# Tuning a minibinder against a Mucorineae cyclin domain

The target, a cyclin domain-containing protein from Mucorineae: MTLCDLIPKRQITYRSLPELIFFIHKVSHQTQINCQTLLVALIYLYRAKSRLSKRVIGSDDTPHRLFLGSILIASKFLWDSTWIHLPLTNRWLCEISRMYSIEEMNQIESAFLKLIQYKCWIDHKDLNDFVFLHRQDFFI

The starting binder, 83 residues long: MLQYIILGLIVPEAGALGGKEGKKFLESYRKMNKKERKVKLLEIEIMLIQYSIKYDDLSEEEKQESYKEIEKVREKIKKIKNN

Co-folded model of the target and the binder:
């Protein structure tokens, strides 16, 4: 049993955009996730977005769940394909985020995989096409 | 720098399904010119430092370094806005 299996000391309402930005940045920093993994996670979020009902209003923590699921799967996919960096574990991510139990994190992962229909494969062409398609957003 | 750009895109996409604020942010960002985007990203950097001071249990020395960093970023913003 870890500390992430306990009720969190404090709950921040995650409805505000600044609080979401802080959560995402803090988790990204503490996991030391690199730009490639973040880019893959972003592609997964685009895939997930196209499959969600527009009428469904998510819970206050839907963005947090989507983010955590996307980086978990991106990290594991890149480890499986490259063997360069050890993947994030569900337990480590629980400890860092301090929002969810290990059981909830496993559910977040499973739900995210179902959302993207288990289509985790991303090759060099997919990355290049995505960056080109969204080039206006990537350049200052 | 690229990491910040990617994170800036993740926020609205993660929020777009239930977060209208994230969608509005991305739409606004896409309309900004180069100068405005640079200022906006620096403002977000200040906000992140401020949240760290509030929530990360920093030592007094760490807080003082954070305040110095905020002032450095504010000076960058001033230089950009003045020219």
């Amino acid at each position: 049993m870890t500390l992430c299996d306990l009720i969190p000391k404090r709950q921040i309402t995650y409805r505000s955009l600044p609080e979401l930005i802080f959560f995402i940045h803090k988790v990204s920093h503490q996991t030391q996730i690199n730009c490639q993994t973040l880019l893959v996670a972003l592609i997964y979020l685009y895939r997930a977005k196209s499959r969600l009902s527009k009428r469904v209003i998510g819970s206050d923590d839907t963005p947090h769940r989507l983010f955590l699921g996307s980086i978990l799967i991106a990290s594991k996919f890149l480890w499986d394909s490259t063997w360069i960096h050890l993947p994030l574990t569900n337990r480590w991510l629980c400890e860092i985020s301090r929002m969810y139990s290990i059981e909830e994190m496993n559910q977040i992962e499973s739900a995210f995989l179902k959302l993207i229909q288990y289509k985790c494969w991303i090759d060099h062409k997919d990355l290049n096409d995505f960056v080109f398609l969204h080039r206006q957003d990537f350049f200052i | 720098m690229l990491q910040y750009i990617i994170l800036g895109l993740i926020v609205p996409e993660a929020g777009a399904l239930g977060g209208k604020e994230g969608k509005k942010f991305l739409e606004s960002y896409r309309k900004m010119n180069k100068k405005e985007r640079k200022v906006k990203l620096l403002e977000i950097e200040i906000m992140l430092i401020q949240y760290s001071i509030k929530y990360d249990d920093l030592s007094e020395e760490e807080k003082q370094e954070s305040y110095k960093e905020i002032e450095k970023v504010r000076e960058k913003i001033k230089k950009i806005k003045n020219n």

The site is mostly helical. The binder's first helix lies along a hydrophobic surface that includes target Ile24, Leu38, Leu42 and Leu45, and its third helix covers target Pro18, Ile21 and Phe22. Its second and third helices also reach the target's tail, Gln136 to Ile140. Every structure and outcome here comes from computational prediction of the interface, not from measurement.

Each mutant is compared with the working design, the best so far.

## Arginine 30 to isoleucine

Binder Arg30, in helix 2, forms a salt bridge with target Asp137. The mutant scores far below the working design and has no dependable docking. Isoleucine cannot pair with a carboxylate, which probably costs the binder an anchor.

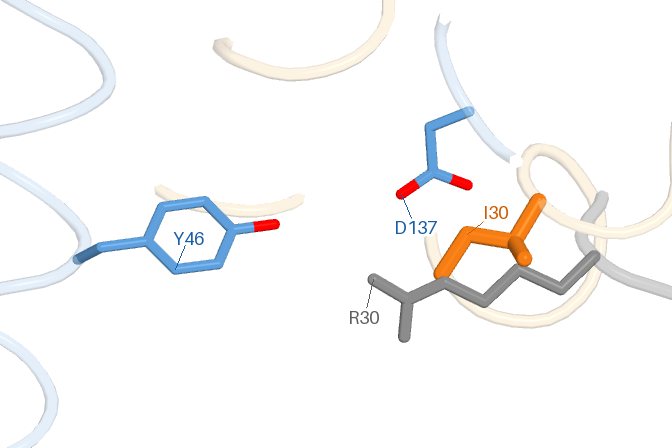
Arginine 30 to isoleucine near target Tyr46 and Asp137, with the old side chain gray, the new orange and target residues blue. Throughout, dashed lines are the polar contacts of just the one model drawn; some don't hold up in repeat predictions, and the text doesn't count them.

## Tyrosine 29 to phenylalanine

Next door, binder Tyr29 just grazes target Asp137 and Ile140. Removing its hydroxyl gives a score below the working design. Phe29 grazes only Asp137, though such faint contacts hardly explain the drop.

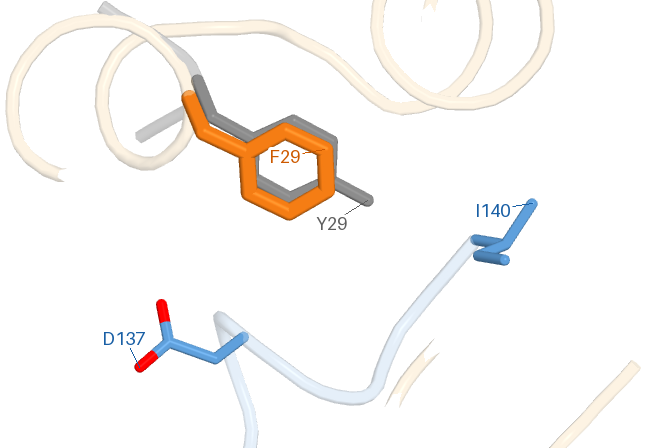
Tyrosine 29 to phenylalanine, with target Asp137 and Ile140.

## Arginine 37 to methionine

From helix 3, binder Arg37 hydrogen-bonds to the backbone of target Gln136 and Phe139. With methionine, the design scores far below its parent and its placement becomes uncertain. Methionine has much of the reach but no side-chain donor, so the tail is probably held less well.

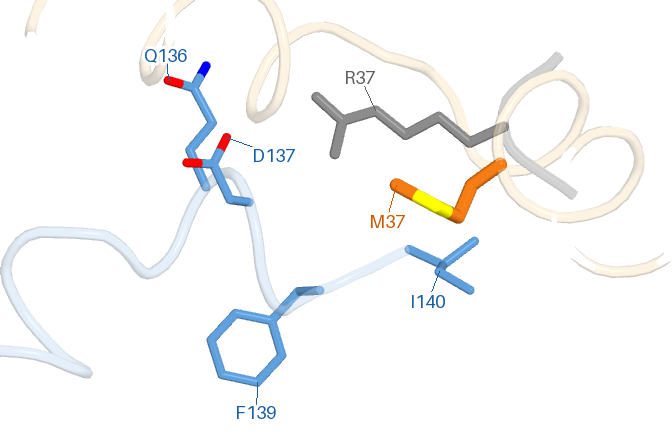
Arginine 37 to methionine, overlaid on the earlier pose, with target Gln136, Asp137, Phe139 and Ile140.

## Aspartate 56 to tyrosine

Binder Asp56 sits in a loop and pairs with target Lys26. The tyrosine mutant scores far below the working design, with no reliable binding mode. Loss of the salt bridge is the simplest reading.

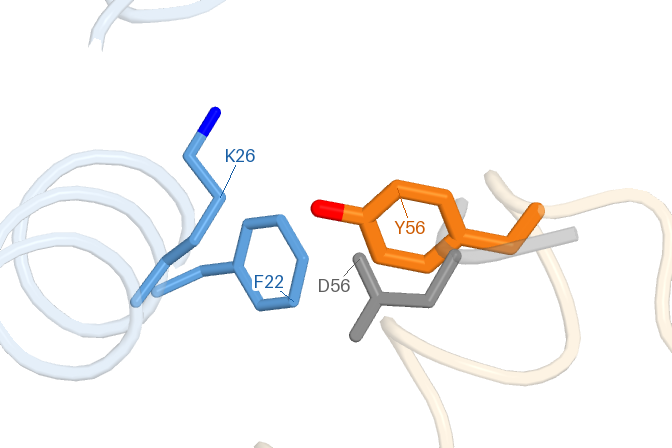
Aspartate 56 to tyrosine, with target Phe22 and Lys26.

## Tyrosine 51 to threonine

The ring of binder Tyr51, in helix 3, rests against target Pro18, Glu19 and Phe22. Threonine puts the score far below the working design's, and no convincing complex emerges. A short, branched side chain probably cannot cover that patch.

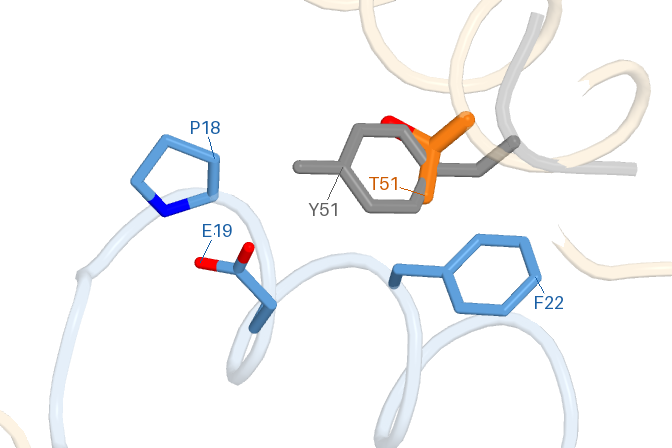
Tyrosine 51 to threonine, with target Pro18, Glu19 and Phe22.

## Tyrosine 4 to aspartate

Binder Tyr4, early in helix 1, only brushes target His25. This mutant scores far below the working design and cannot be placed with confidence. The lost contact seems too small to explain that; a charge beside helix 1's hydrophobic face may be costly.

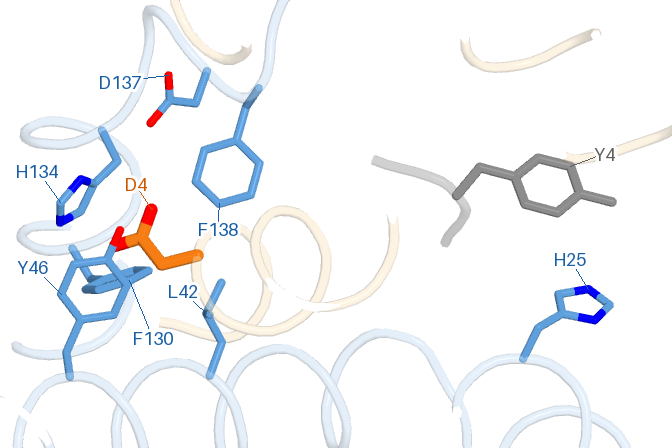
Tyrosine 4 to aspartate, overlaid on the earlier pose, with target residues including His25, Leu42 and Phe138.

## Tyrosine 55 to arginine

Binder Tyr55 lies against target Phe22, a turn along from Tyr51. Arginine scores far below tyrosine here, leaving the docking unresolved. It gives up an aromatic pairing and may bring positive charge too near target Arg10.

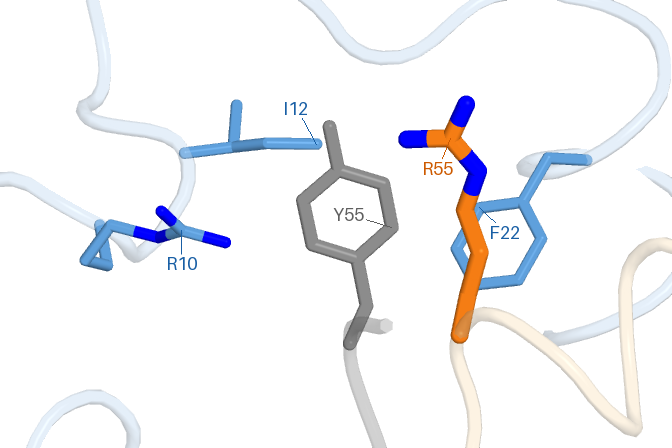
Tyrosine 55 to arginine, with target Arg10, Ile12 and Phe22.

## Aspartate 56 to leucine

Binder Asp56, the partner of target Lys26, now becomes aliphatic. The result scores far below the working design, again without a trustworthy placement. Since leucine and tyrosine differ in shape yet fare alike, the missing charge is the likely cause.

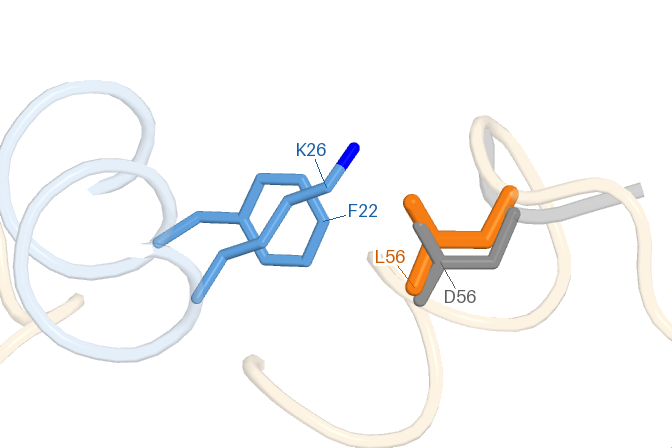
Aspartate 56 to leucine, overlaid on the earlier pose, with target Phe22 and Lys26.

## Leucine 17 to glutamate and glycine 22 to leucine

Binder Leu17, in helix 1, contacts target Lys49, Leu52 and Leu66, while binder Gly22, in helix 2, skims the target's own Leu17. Together the changes score far below the working design, and the complex is poorly defined. A charge among leucines or crowding at position 22 could each be responsible.

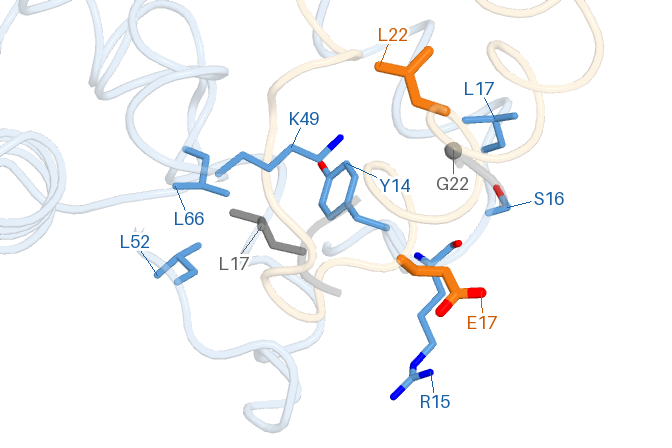
Leucine 17 to glutamate and glycine 22 to leucine, overlaid on the earlier pose, with target residues including Leu17, Lys49, Leu52 and Leu66.

## Tyrosine 51 to phenylalanine and serine 52 to glutamine

Binder Tyr51 covers target Pro18, Glu19 and Phe22, and its neighbor Ser52 lightly touches Phe22. Conservative as it looks, the pair scores far below the working design, with no credible docking. The hydroxyl may matter, or glutamine may crowd Phe22; this mutant cannot separate the two.

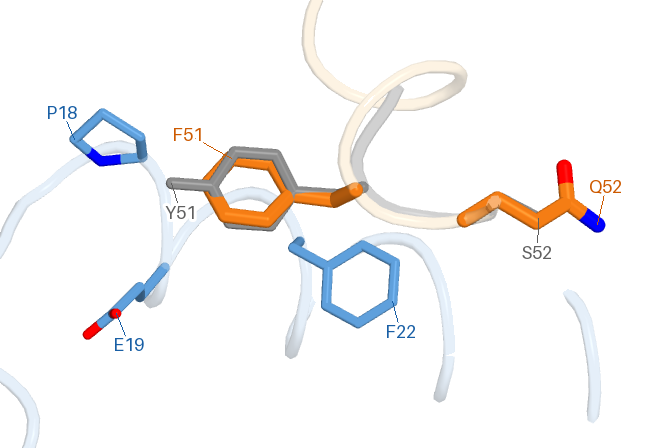
Tyrosine 51 to phenylalanine and serine 52 to glutamine, with target Pro18, Glu19 and Phe22.

## Glutamate 13 to arginine and arginine 37 to alanine

Binder Glu13, in helix 1, touches target Leu42, hydrogen-bonds to Tyr46 and pairs with Lys49. Binder Arg37 holds the tail's backbone. The double mutant scores below the working design.

Arg13 still bonds to Tyr46 but cannot pair with Lys49, and Ala37 makes no lasting contact. The binder shifts, gaining contacts with target His25 but losing the bridge from its Arg30 to Asp137. Those gains may be why the drop is smaller than with Met37 alone.

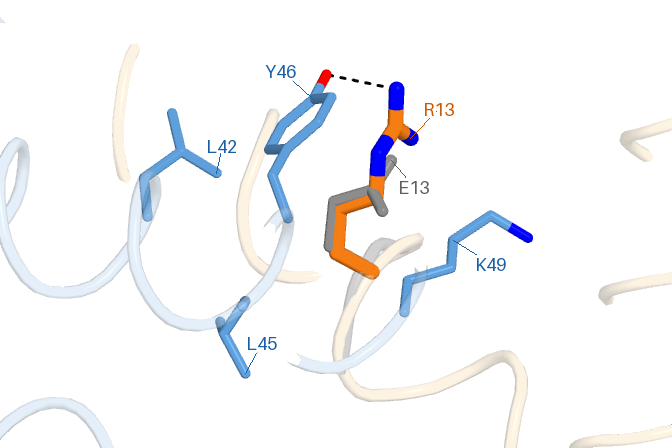
Glutamate 13 to arginine, with target Leu42, Leu45, Tyr46 and Lys49.

## Alanine 16 to leucine

Binder Ala16, in helix 1, has no persistent contact with the target. The leucine mutant scores above the working design and takes its place.

Leu16 reaches target Leu45, Tyr46 and Lys49, probably covering nonpolar surface that a methyl group left open. The binder also resettles: its Ile5 and Leu9 meet target Cys35, while its Gln3 leaves Cys35 and Leu38.

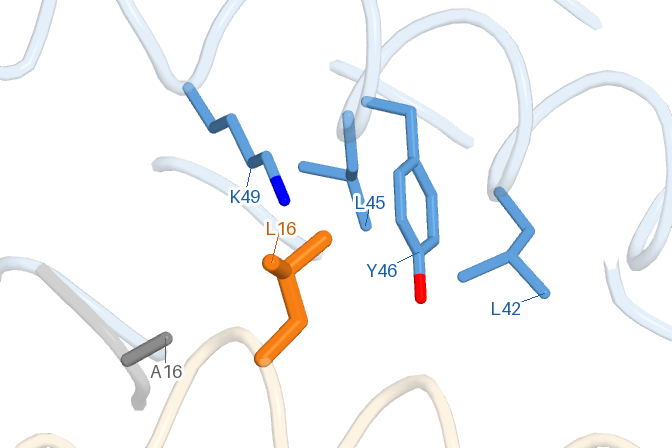
Alanine 16 to leucine, with the old binder overlaid on the new pose, beside target Leu42, Leu45, Tyr46 and Lys49.

## Glycine 8 to isoleucine and arginine 37 to methionine

Binder Gly8, in helix 1, makes glancing contact with target Asp137 and Phe138, and binder Arg37 still bonds to the tail. This combination scores far below the Leu16 working design.

Ile8 finds no steady partner, Met37 rests on Phe139 without the hydrogen bonds, and the binder shifts, losing contacts with target Cys35. Met37 alone did similar harm earlier, so Ile8 need not be to blame.

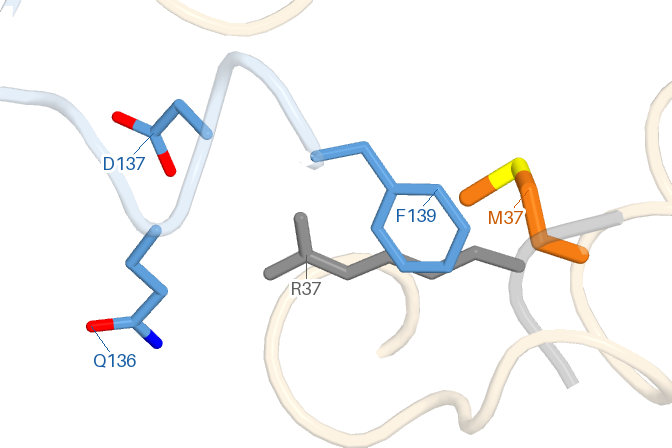
Arginine 37 to methionine, with target Gln136, Asp137 and Phe139.

## Leucine 26 to methionine

Binder Leu26, in helix 2, is only just in reach of target Asp137. Methionine scores above leucine and joins Leu16 in the working design.

Met26 lies against Asp137, plausibly because its unbranched chain extends farther. Two contacts lapse elsewhere, binder Tyr4 with target Ile140 and binder Glu13 with target Phe67, so the contacts only partly explain the gain.

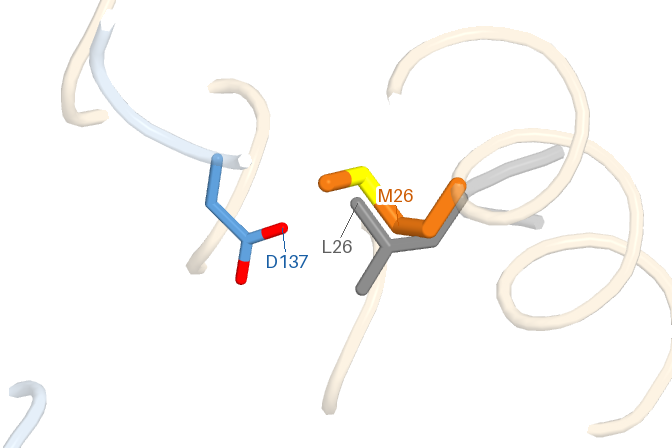
Leucine 26 to methionine, with target Asp137.

## Leucine 17 to aspartate and arginine 30 to glycine

Binder Leu17 now nestles among target Leu45, Pro63, Leu66 and Phe67, while binder Arg30 touches Gln136 and pairs with Asp137. Changing both leaves the score far below the working design's.

Neither new residue keeps a stable contact, and helix 1 shifts on the target. A carboxylate probably suits that hydrophobic pocket poorly, and glycine cannot make the salt bridge, but their shares of the loss are unknown.

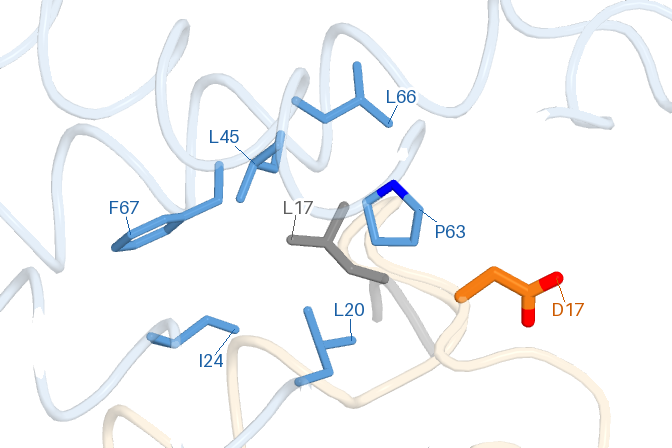
Leucine 17 to aspartate, with target residues including Leu45, Pro63, Leu66 and Phe67.

## Glycine 8 to histidine and proline 12 to leucine

Both positions lie in the binder's first helix, where Gly8 grazes target Asp137 and Pro12 contacts Asp137 and Phe138. The mutant scores above the working design, and both changes are kept.

His8 hydrogen-bonds to the backbone of Asp137 and touches Ile140. Leu12 retains proline's partners and adds target Leu42. Binder Arg30 gains a backbone hydrogen bond with Gln136, although Met26 loses touch with Asp137. Replacing glycine and proline may also steady the helix, but neither change can be credited alone.

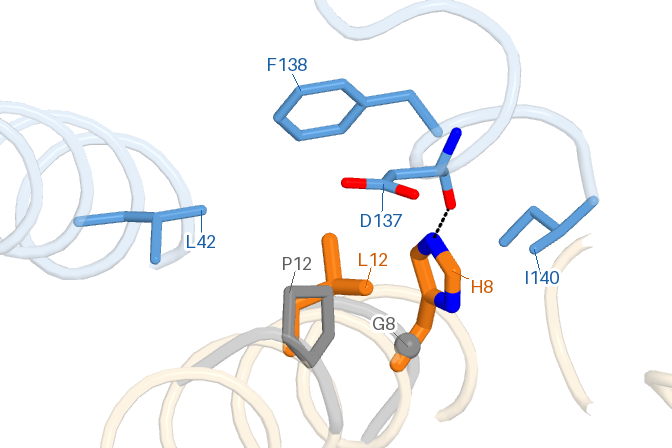
Glycine 8 to histidine and proline 12 to leucine, with target Leu42, Asp137, Phe138 and Ile140.

## The resulting design

The best design carries His8, Leu12, Leu16 and Met26. It scores far above the start, and its interface is predicted with confidence.

Its sequence: MLQYIILHLIVLEAGLLGGKEGKKFMESYRKMNKKERKVKLLEIEIMLIQYSIKYDDLSEEEKQESYKEIEKVREKIKKIKNN

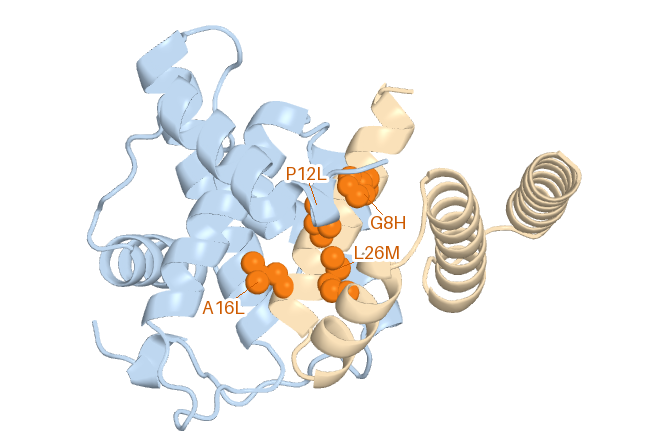
The whole complex, with the target pale blue, the binder pale orange and side chains that differ from the start as orange spheres.

## What this target wants

The predictions favor a well-filled hydrophobic face on binder helix 1. Leucine at 16 covers target Leu45 and Tyr46, with the binder's Leu9, Ile10, Leu12 and Leu17 extending that face. On helix 3, they favor tyrosines at 51 and 55 against target Phe22.

Around this core, the modelled interface relies on matched polar groups: binder Arg30 for target Asp137, Asp56 for Lys26, and Arg37 for the tail's backbone. His8, tested only alongside Leu12, adds another bond to the tail. Methionine is preferred to leucine at 26, and tyrosine to phenylalanine at 29, for less clear reasons.

The predictions disfavor hydrophobic replacements for the charged anchors, small or charged residues in place of the tyrosines at 4, 51 and 55, and probably acids at 17, though those were tried only in pairs.